# Editing a nanobody against an ABC-type polar-amino-acid transporter

The target is an ABC-type polar-amino-acid transporter, or possibly one domain of it.

Target: MTNELSPQYANELPMVVAKNVHKSFGHNEVLKGIDMEVPRGSVVSLLGASGSGKSTFLRCINSLEKIDGGRIWIDGELVGYKEKNGKLHDMTEAEITKQRIRTGMVFQQFNLFAHMTVLENIIEAPINVLGRTRKEAITRARELLERVGLASHHGHYPMQLSGGQQQRVAIARALAMDPEIMLFDEPTSALDPELVGEVLDVMRGLADSGMTMIVVTHEIGFAREVCDQVAFLHDGQVVEQGKPVDVIGNPQHERTQSFLSKVL

Starting nanobody, numbered sequentially: QVKLQESGGGLVQPGESLTLSCAVSVRGFSLHTLGWYRQAPGKQREMVASIDPDGNTNYLDSVKGRFTVSRDNTKNTVKLQMNSLKPEDTAIYYCNAYAPLLGPRHQYWGQGTQVTVSS

Computed backbone of the complex, before any changes:
Amino acid sequence: MTNELSPQYANELPMVVAKNVHKSFGHNEVLKGIDMEVPRGSVVSLLGASGSGKSTFLRCINSLEKIDGGRIWIDGELVGYKEKNGKLHDMTEAEITKQRIRTGMVFQQFNLFAHMTVLENIIEAPINVLGRTRKEAITRARELLERVGLASHHGHYPMQLSGGQQQRVAIARALAMDPEIMLFDEPTSALDPELVGEVLDVMRGLADSGMTMIVVTHEIGFAREVCDQVAFLHDGQVVEQGKPVDVIGNPQHERTQSFLSKVL
Amino acid sequence: QVKLQESGGGLVQPGESLTLSCAVSVRGFSLHTLGWYRQAPGKQREMVASIDPDGNTNYLDSVKGRFTVSRDNTKNTVKLQMNSLKPEDTAIYYCNAYAPLLGPRHQYWGQGTQVTVSS
């Protein structure tokens, strides 16, 4: 135990704990006290309208946005802070970057290196950040490419790929770093409708294998059929949370009902 | 939640047999590589046997031919049949589950079960 709110547990304990999380951009308070726990090996979707705080919260978990209040732990490690002489101090940018290594994140934008092949995109960080040999990195990258259905595309450049293929490469690249948790920030929102299914199938495969995942998405079918928990966000707060059958199938809050009536 | 629970350990005489069983509560059990590891006092934990999603097995050289690992994907169990036990097999035996797709950071361990072979 490193802090009063820093649980360290066995296989059954939460991978993510967020307590009373606040975030503002100037005078605009986007997160107004978010509480959430994500069990190890579980999949949680965040639902809600644009501007509800979903993506901001996910970015706070990954230290891409600094919280203004509350605390976040990933696997018992406090996000963005370190203890020194009994007091909490902000991490440096270098320390935050090192902390993020264990978190894989997939964005709406693919963010592949345009001048590297698919294979090169996947092996670069394992070699240069994790210190893996080229042989080890290539072996793992080929396994991942087979799993995401892109084995024959290892020598292609990103511009030779569809958006769905680029996103599956981005997922493989994140997995090659052996993350403890995967965060997905609207991974299908920029894709043509016919390409969405292939990305969701890869994500379903990760969920089926036991990856801890937090997913910001408008794909209600994925939330209903794949996720263990659904959290509905409105105006910077979690207004309803539970199993998909409860939150999607029998919503209790007026805002949840209104949102679902428009998307179903 | 992931939970692994071993059973079947105990005290036996040299040459006798034991069967260890592990109930594995994990999403996508059939996609995991399952294994048995052991740790004797003062020694490092070592892999004893593994069985992957396709049924391929691997064994520690000193137990090959004596131990057999198997899995039951309908009951979500992995078993270790230990025949011709020797005093050097005395250890705490741990069940392990590992999803190859997710990488080695996604290993799950049981609490362990004691196997003691009297000398």
């Amino acid at each position: 135990m490193t802090n009063e709110l820093s649980p360290q547990y066995a296989n059954e304990l939460p991978m993510v704990v967020a307590k009373n999380v606040h975030k503002s951009f100037g005078h605009n308070e986007v997160l107004k006290g978010i509480d959430m726990e994500v069990p190890r090996g579980s999949v949680v979707s965040l639902l809600g309208a644009s501007g509800s705080g979903k993506s901001t919260f996910l970015r706070c978990i990954n230290s891409l946005e600094k919280i203004d209040g509350g605390r976040i732990w990933i696997d018992g490690e406090l996000v963005g802070y370190k203890e020194k002489n009994g007091k909490l101090h902000d991490m440096t940018e270098a320390e935050i970057t090192k902390q993020r290594i264990r978190t894989g994140m997939v964005f709406q934008q693919f963010n592949l290196f345009a001048h590297m092949t698919v294979l090169e995109n996947i092996i670069e960080a394992p070699i240069n950040v994790l210190g893996r040999t080229r042989k080890e990195a290539i072996t793992r990258a080929r396994e991942l490419l087979e799993r995401v259905g892109l084995a024959s595309h290892h020598g292609h450049y990103p511009m030779q790929l569809s958006g769905g293929q680029q996103q599956r490469v981005a997922i493989a690249r994140a997995l090659a770093m052996d993350p403890e948790i995967m965060l997905f920030d609207e991974p299908t929102s920029a894709l043509d409708p016919e390409l969405v299914g292939e990305v969701l199938d890869v994500m379903r495969g990760l969920a089926d294998s036991g990856m801890t995942m937090i997913v910001v998405t408008h794909e209600i079918g994925f939330a209903r059929e794949v996720c263990d928990q659904v959290a509905f966000l409105h105006d910077g707060q979690v207004v309803e949370q539970g199993k998909p059958v409860d939150v999607i199938g029998n919503p209790q809050h007026e805002r949840t009902q209104s949102f679902l009536s428009k998307v179903l | 939640q992931v939970k692994l629970q071993e059973s079947g350990g105990g005290l036996v005489q040299p040459g006798e047999s034991l069967t260890l069983s592990c109930a594995v509560s994990v999403r996508g059990f059939s996609l995991h590589t399952l294994g048995w590891y052991r740790q004797a006092p003062g020694k490092q934990r070592e892999m004893v046997a593994s069985i992957d999603p396709d049924g391929n097995t691997n064994y520690l050289d000193s137990v090959k031919g004596r131990f057999t690992v198997s899995r039951d994907n309908t009951k979500n169990t992995v078993k270790l049949q230990m025949n011709s036990l020797k005093p050097e097999d005395t250890a705490i035996y741990y069940c392990n589950a590992y999803a190859p797709l997710l990488g080695p950071r996604h290993q799950y361990w049981g609490q362990g079960t004691q196997v003691t072979v009297s000398s």

All structures and binding effects here are model predictions, and experiments might show something different.

## 1. H32→Y + L101→F + Y108→F

In the binder, CDR1's H32 rests on target S209. In CDR3, L101 touches target R147 and L206 and hydrogen-bonds through its backbone to target R140, while Y108 lies against target N11.

The model suggests that these edits leave affinity far higher than before. This mutant becomes the parent, the best design so far and the basis for further edits.

The pose shifts. Y32 hydrogen-bonds to the target backbone at D208, S209 and G210. F101 keeps the backbone bond and lies against target E143, L144, R147 and L175, while F108 settles on target R40, G41 and G210. Both phenyl rings plausibly cover nonpolar surface, including the hydrocarbon stems of charged residues, but no single edit can take the credit.

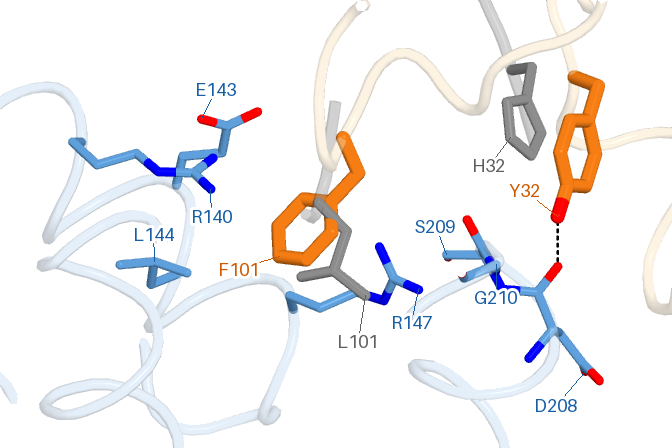
L101→F and H32→Y beside target R140, E143, L144, R147 and D208–G210, with old side chains gray, new ones orange and target residues blue. The close-ups each come from a single predicted structure, whose polar contacts are dashed; a bond that most other predictions lack is treated as absent in the text.

## 2. R27→A + Y32→D + F108→L

The binder's R27, in CDR1, touches target A207 and D208, hydrogen-bonds to the backbone of target V226 and forms a salt bridge with target D228. Y32 and F108 hold their newly gained contacts.

Carrying these edits, the predicted complex appears far less stable than the parent's.

The model finds no reliable pose. Losing a salt bridge, removing two rings and placing a negative charge near target D208 could each contribute.

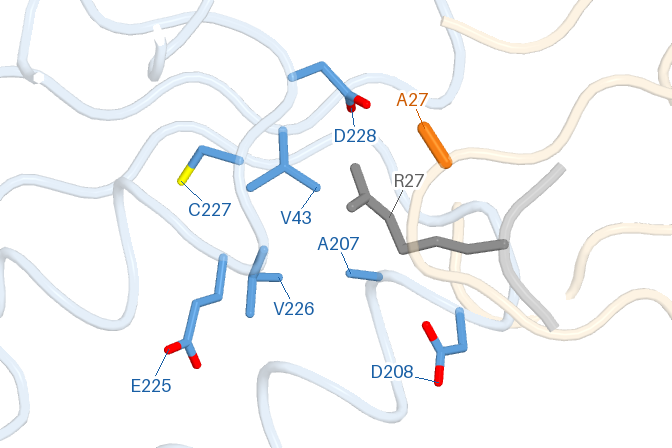
R27→A, overlaid on the parent's pose, near target A207, D208 and E225–D228.

## 3. A99→S

The binder's A99, in CDR3, sits against target S209.

Our model suggests that adding a hydroxyl here severely hinders recognition of the target.

No dependable pose emerges, and the parent's contacts do not explain so large an effect from so small a change.

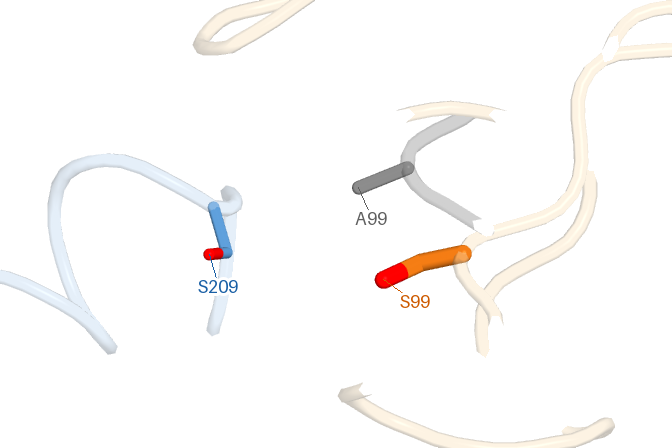
A99→S beside target S209.

## 4. R27→N + R105→K + H106→Q

Binder R27 pairs with target D228. In CDR3, R105 hydrogen-bonds to the backbone of target D178, and H106 to that of target P179 while touching target E180 and M211.

Together, the edits are predicted to weaken binding greatly.

The mutant cannot be placed with confidence. Asparagine lacks arginine's charge and reach, and lysine and glutamine present their hydrogen-bond donors differently from the residues they replace. Any of these changes could be responsible.

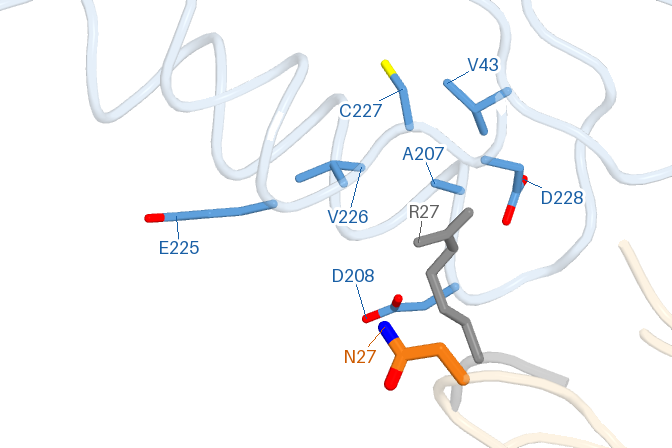
R27→N, overlaid on the parent's pose, near target A207, D208 and E225–D228.

## 5. A99→L

This edit enlarges binder A99, which touches target S209.

The model suggests that it leaves affinity far lower than before.

L99 still meets target S209. Some neighboring contacts form, but binder Q1 loses target P39 and D228, and binder R27 no longer rests on target D208. Leucine may be too bulky here, displacing the surrounding residues.

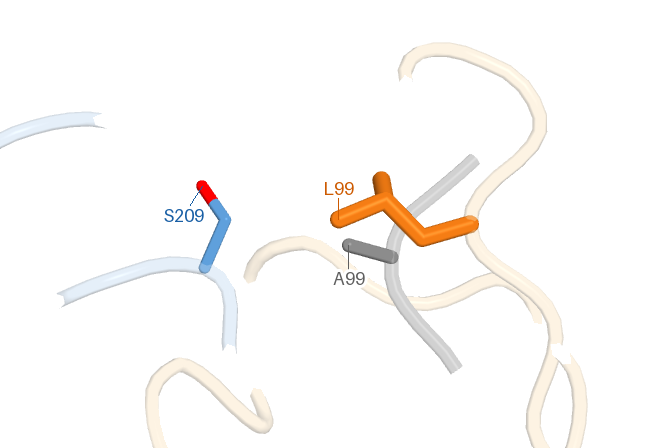
A99→L beside target S209.

## 6. Y32→F

Binder Y32 lies on target S209 and hydrogen-bonds to the backbone of target D208–G210.

Without its hydroxyl, the modelled complex appears more stable, and this mutant becomes the parent.

F32 stays on target S209 but makes none of those bonds. Binder R27 also rearranges, giving up target V226 and D228 for the backbone of target E225. The hydroxyl's bonds may not have repaid the cost of stripping away its water: more hydrogen bonds do not guarantee a better interface.

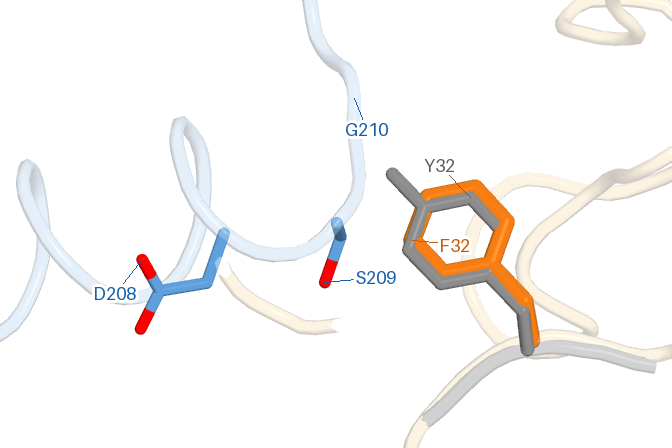
Y32→F beside target D208, S209 and G210.

## 7. F101→L

Binder F101 lies along a target helix, touching E143, L144 and R147, with its backbone bonded to target R140.

Our model suggests that restoring leucine hardly affects recognition, so the parent stays.

L101 loses target L144 but keeps the other contacts. Either hydrophobic side chain seems adequate, and the backbone bond does not need a ring.

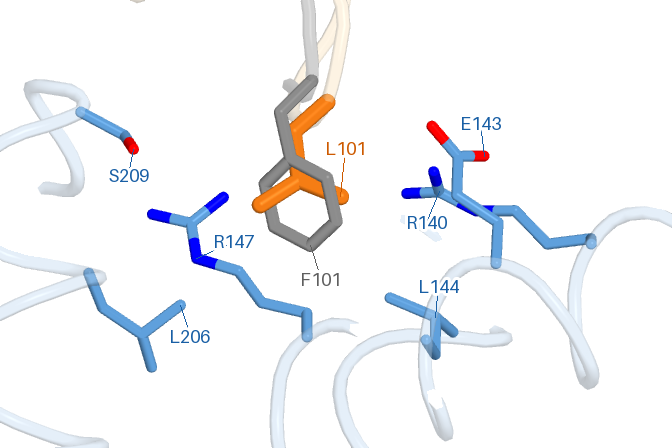
F101→L among target R140, E143, L144, R147, L206 and S209.

## 8. A99→N

Here a polar amide replaces the binder alanine that touches target S209.

A99→N is predicted to weaken binding.

N99 gains a hydrogen bond to target S209, but binder G28 and L31 both lose contact with target D208. As with leucine, the extra bulk probably disturbs nearby CDR1, and the new bond does not compensate.

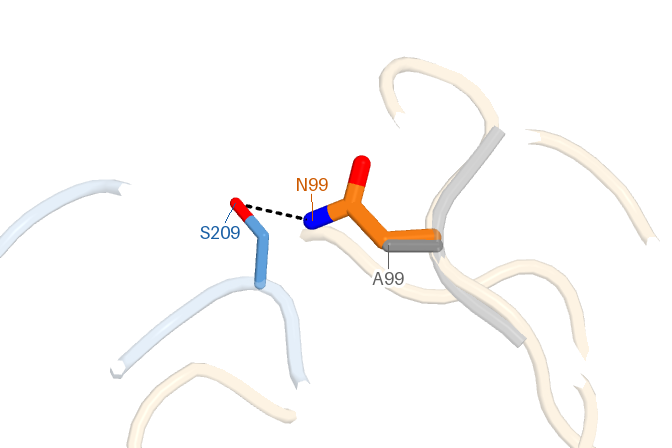
A99→N beside target S209.

## 9. L31→I

Binder L31, in CDR1, leans on target D208.

The model suggests that isoleucine leaves affinity about where it was, and the parent is retained.

I31 touches both target D208 and S209, while binder R27 stops packing against D208 and binder G28 loses its backbone bond to it. The gain and losses may simply cancel.

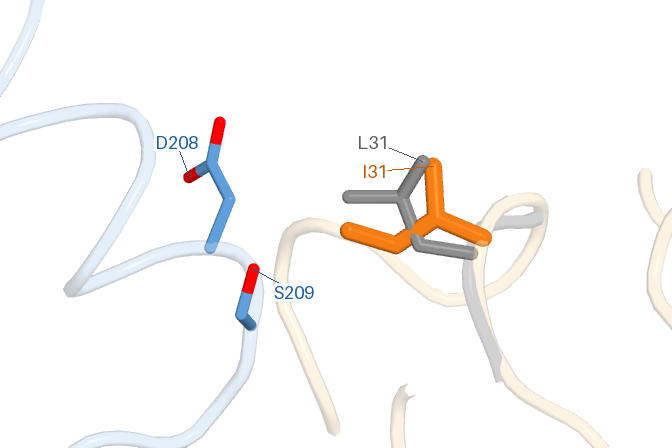
L31→I beside target D208 and S209.

## 10. G28→K

Binder G28, in CDR1, makes a backbone-to-backbone hydrogen bond with target D208.

Carrying lysine, the predicted complex appears more stable, making this mutant the new parent.

K28 rests against target D208 in place of that bond. Binder R27 trades a salt bridge with target D208 for one with D228, regains target A207 and V226, and escapes the like charge of target R204. Lysine forms no salt bridge itself, so the benefit may come from added positive charge near an acidic patch and a better-placed R27.

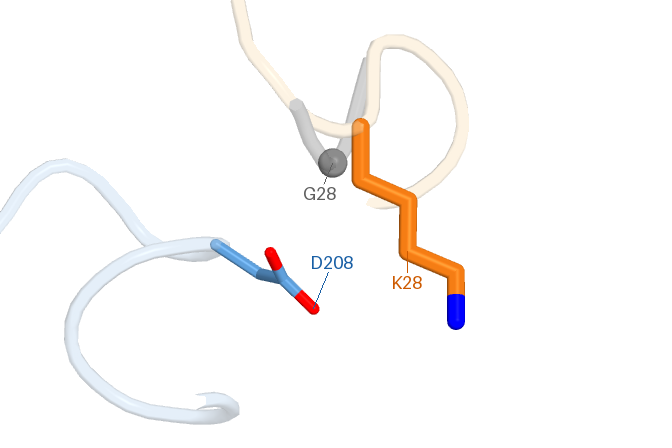
G28→K beside target D208.

## 11. F32→Y + A99→S + Q107→S

Binder F32 and A99 both touch target S209, while Q107, in CDR3, has no lasting target contact.

Our model suggests that the combination makes little difference to recognition, and it is not carried forward.

Y32 recovers its bonds to the target backbone, S99 stays on target S209, and S107 only grazes target N11. Those bonds again bring no evident gain, although the edits could mask one another.

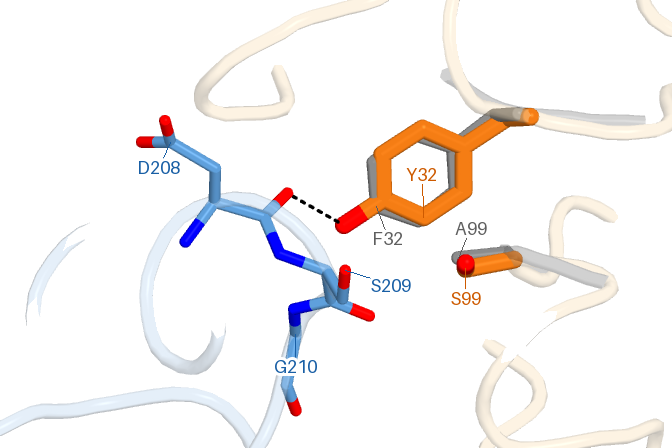
F32→Y and A99→S beside target D208, S209 and G210.

## 12. R27→Q + F32→W + F101→L

Binder R27 bridges to target D228, F32 covers target S209, and F101 lies along the target's R140–R147 stretch.

These edits are expected to weaken binding sharply.

No credible pose remains. Because F101→L alone was tolerated in an earlier parent, suspicion falls on the lost charge at 27 or the larger ring at 32.

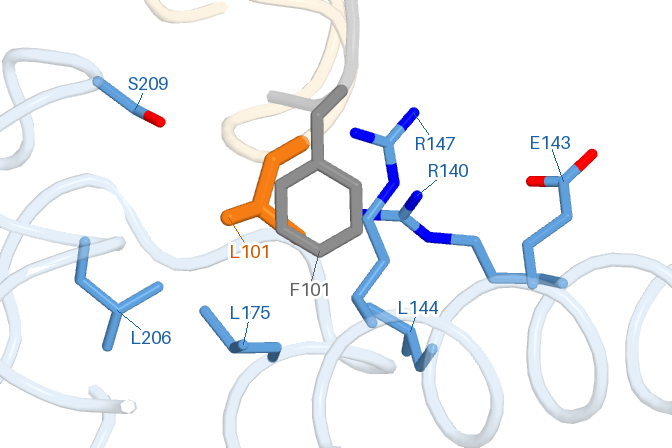
F101→L among target R140, E143, L144, R147, L175, L206 and S209.

## 13. A99→S

Serine again replaces binder A99 against target S209, now in a parent carrying K28 and F32.

The model suggests that affinity stays about where it was, so alanine remains.

S99 keeps the contact, and nothing else changes. The contrast with mutant 3 may mean that this parent is more tolerant, or that the earlier prediction was fragile. Tyrosine at 32 cannot alone explain it, since mutant 11 accommodates Y32 and S99 together.

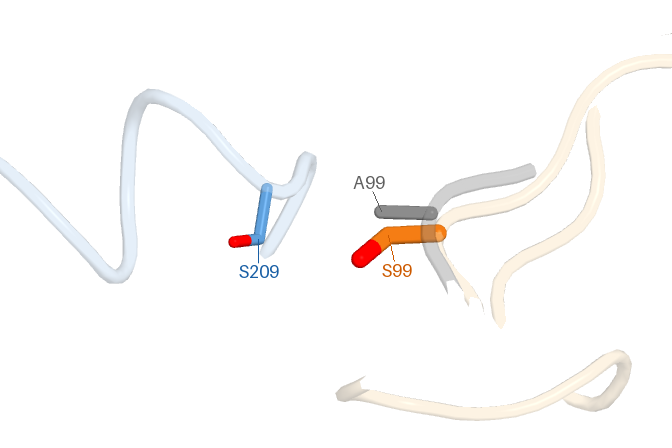
A99→S beside target S209.

## 14. R27→S + F32→Y + F108→L

Binder R27 holds target V226 and D228, F32 touches target S209, and F108 covers target R40, G41 and G210.

With these edits, the modelled complex appears far less stable than the parent's.

Its pose is uncertain. Tyrosine at 32 is compatible with earlier poses, which points toward positions 27 and 108. Every mutant lacking R27 loses a reliable pose, but each also carries other edits.

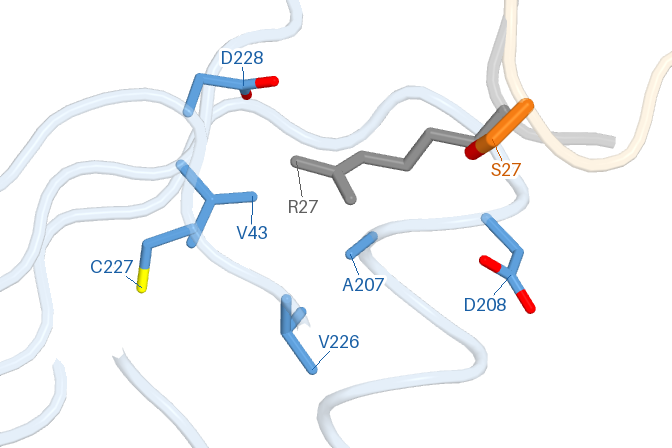
R27→S, overlaid on the parent's pose, near target A207, D208 and V226–D228.

## 15. F108→V

This edit changes only binder F108, the ring against target R40, G41 and G210.

Our model suggests that valine hinders recognition.

V108 leaves that patch and merely brushes target N11. The binder's framework residues Y94 and W109 also lose target P7, and Q111 loses target Q8. Valine is probably too short to reach the surface that glycines leave open to a ring.

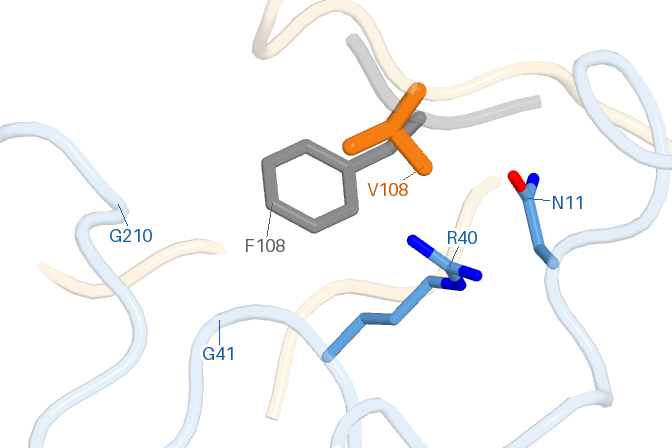
F108→V with target N11, R40, G41 and G210.

## What this target wants from a binder

The best design is mutant 10, which differs from the start by G28→K + H32→F + L101→F + Y108→F. It has a confidently modelled interface and far better predicted binding than the starting nanobody.

Final nanobody: QVKLQESGGGLVQPGESLTLSCAVSVRKFSLFTLGWYRQAPGKQREMVASIDPDGNTNYLDSVKGRFTVSRDNTKNTVKLQMNSLKPEDTAIYYCNAYAPFLGPRHQFWGQGTQVTVSS

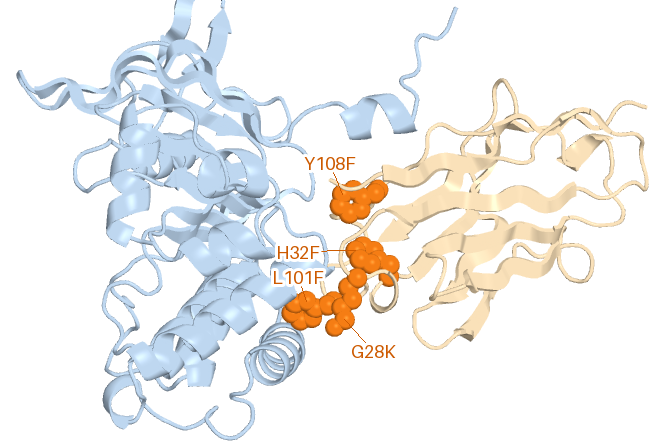
The final complex, with the target pale blue, the binder pale orange and side chains that differ from the start as orange spheres.

In CDR1, the predictions favor positive side chains at 27 and 28, facing the target's acidic D228 and D208, though R27 is never tested alone. Position 31 accepts leucine or isoleucine, and phenylalanine at 32 suits target S209 better than tyrosine in the direct comparison.

In CDR3, they favor a small residue at 99, most reliably alanine. Position 101 takes phenylalanine or leucine against the target's R140–R147 helix, and 108 prefers phenylalanine over target R40, G41 and G210. R105 and H106, which bond to the target's D178–E180 loop, are sensible to keep, although they are only changed alongside R27. Binder L102 on target S209 and M211 and the framework contacts with target P7, Q8 and N11 complete the interface but are untested.

The predictions argue against bulk at 99, a short side chain at 108 and combinations that remove R27. They also caution against adding a polar group merely to gain a hydrogen bond.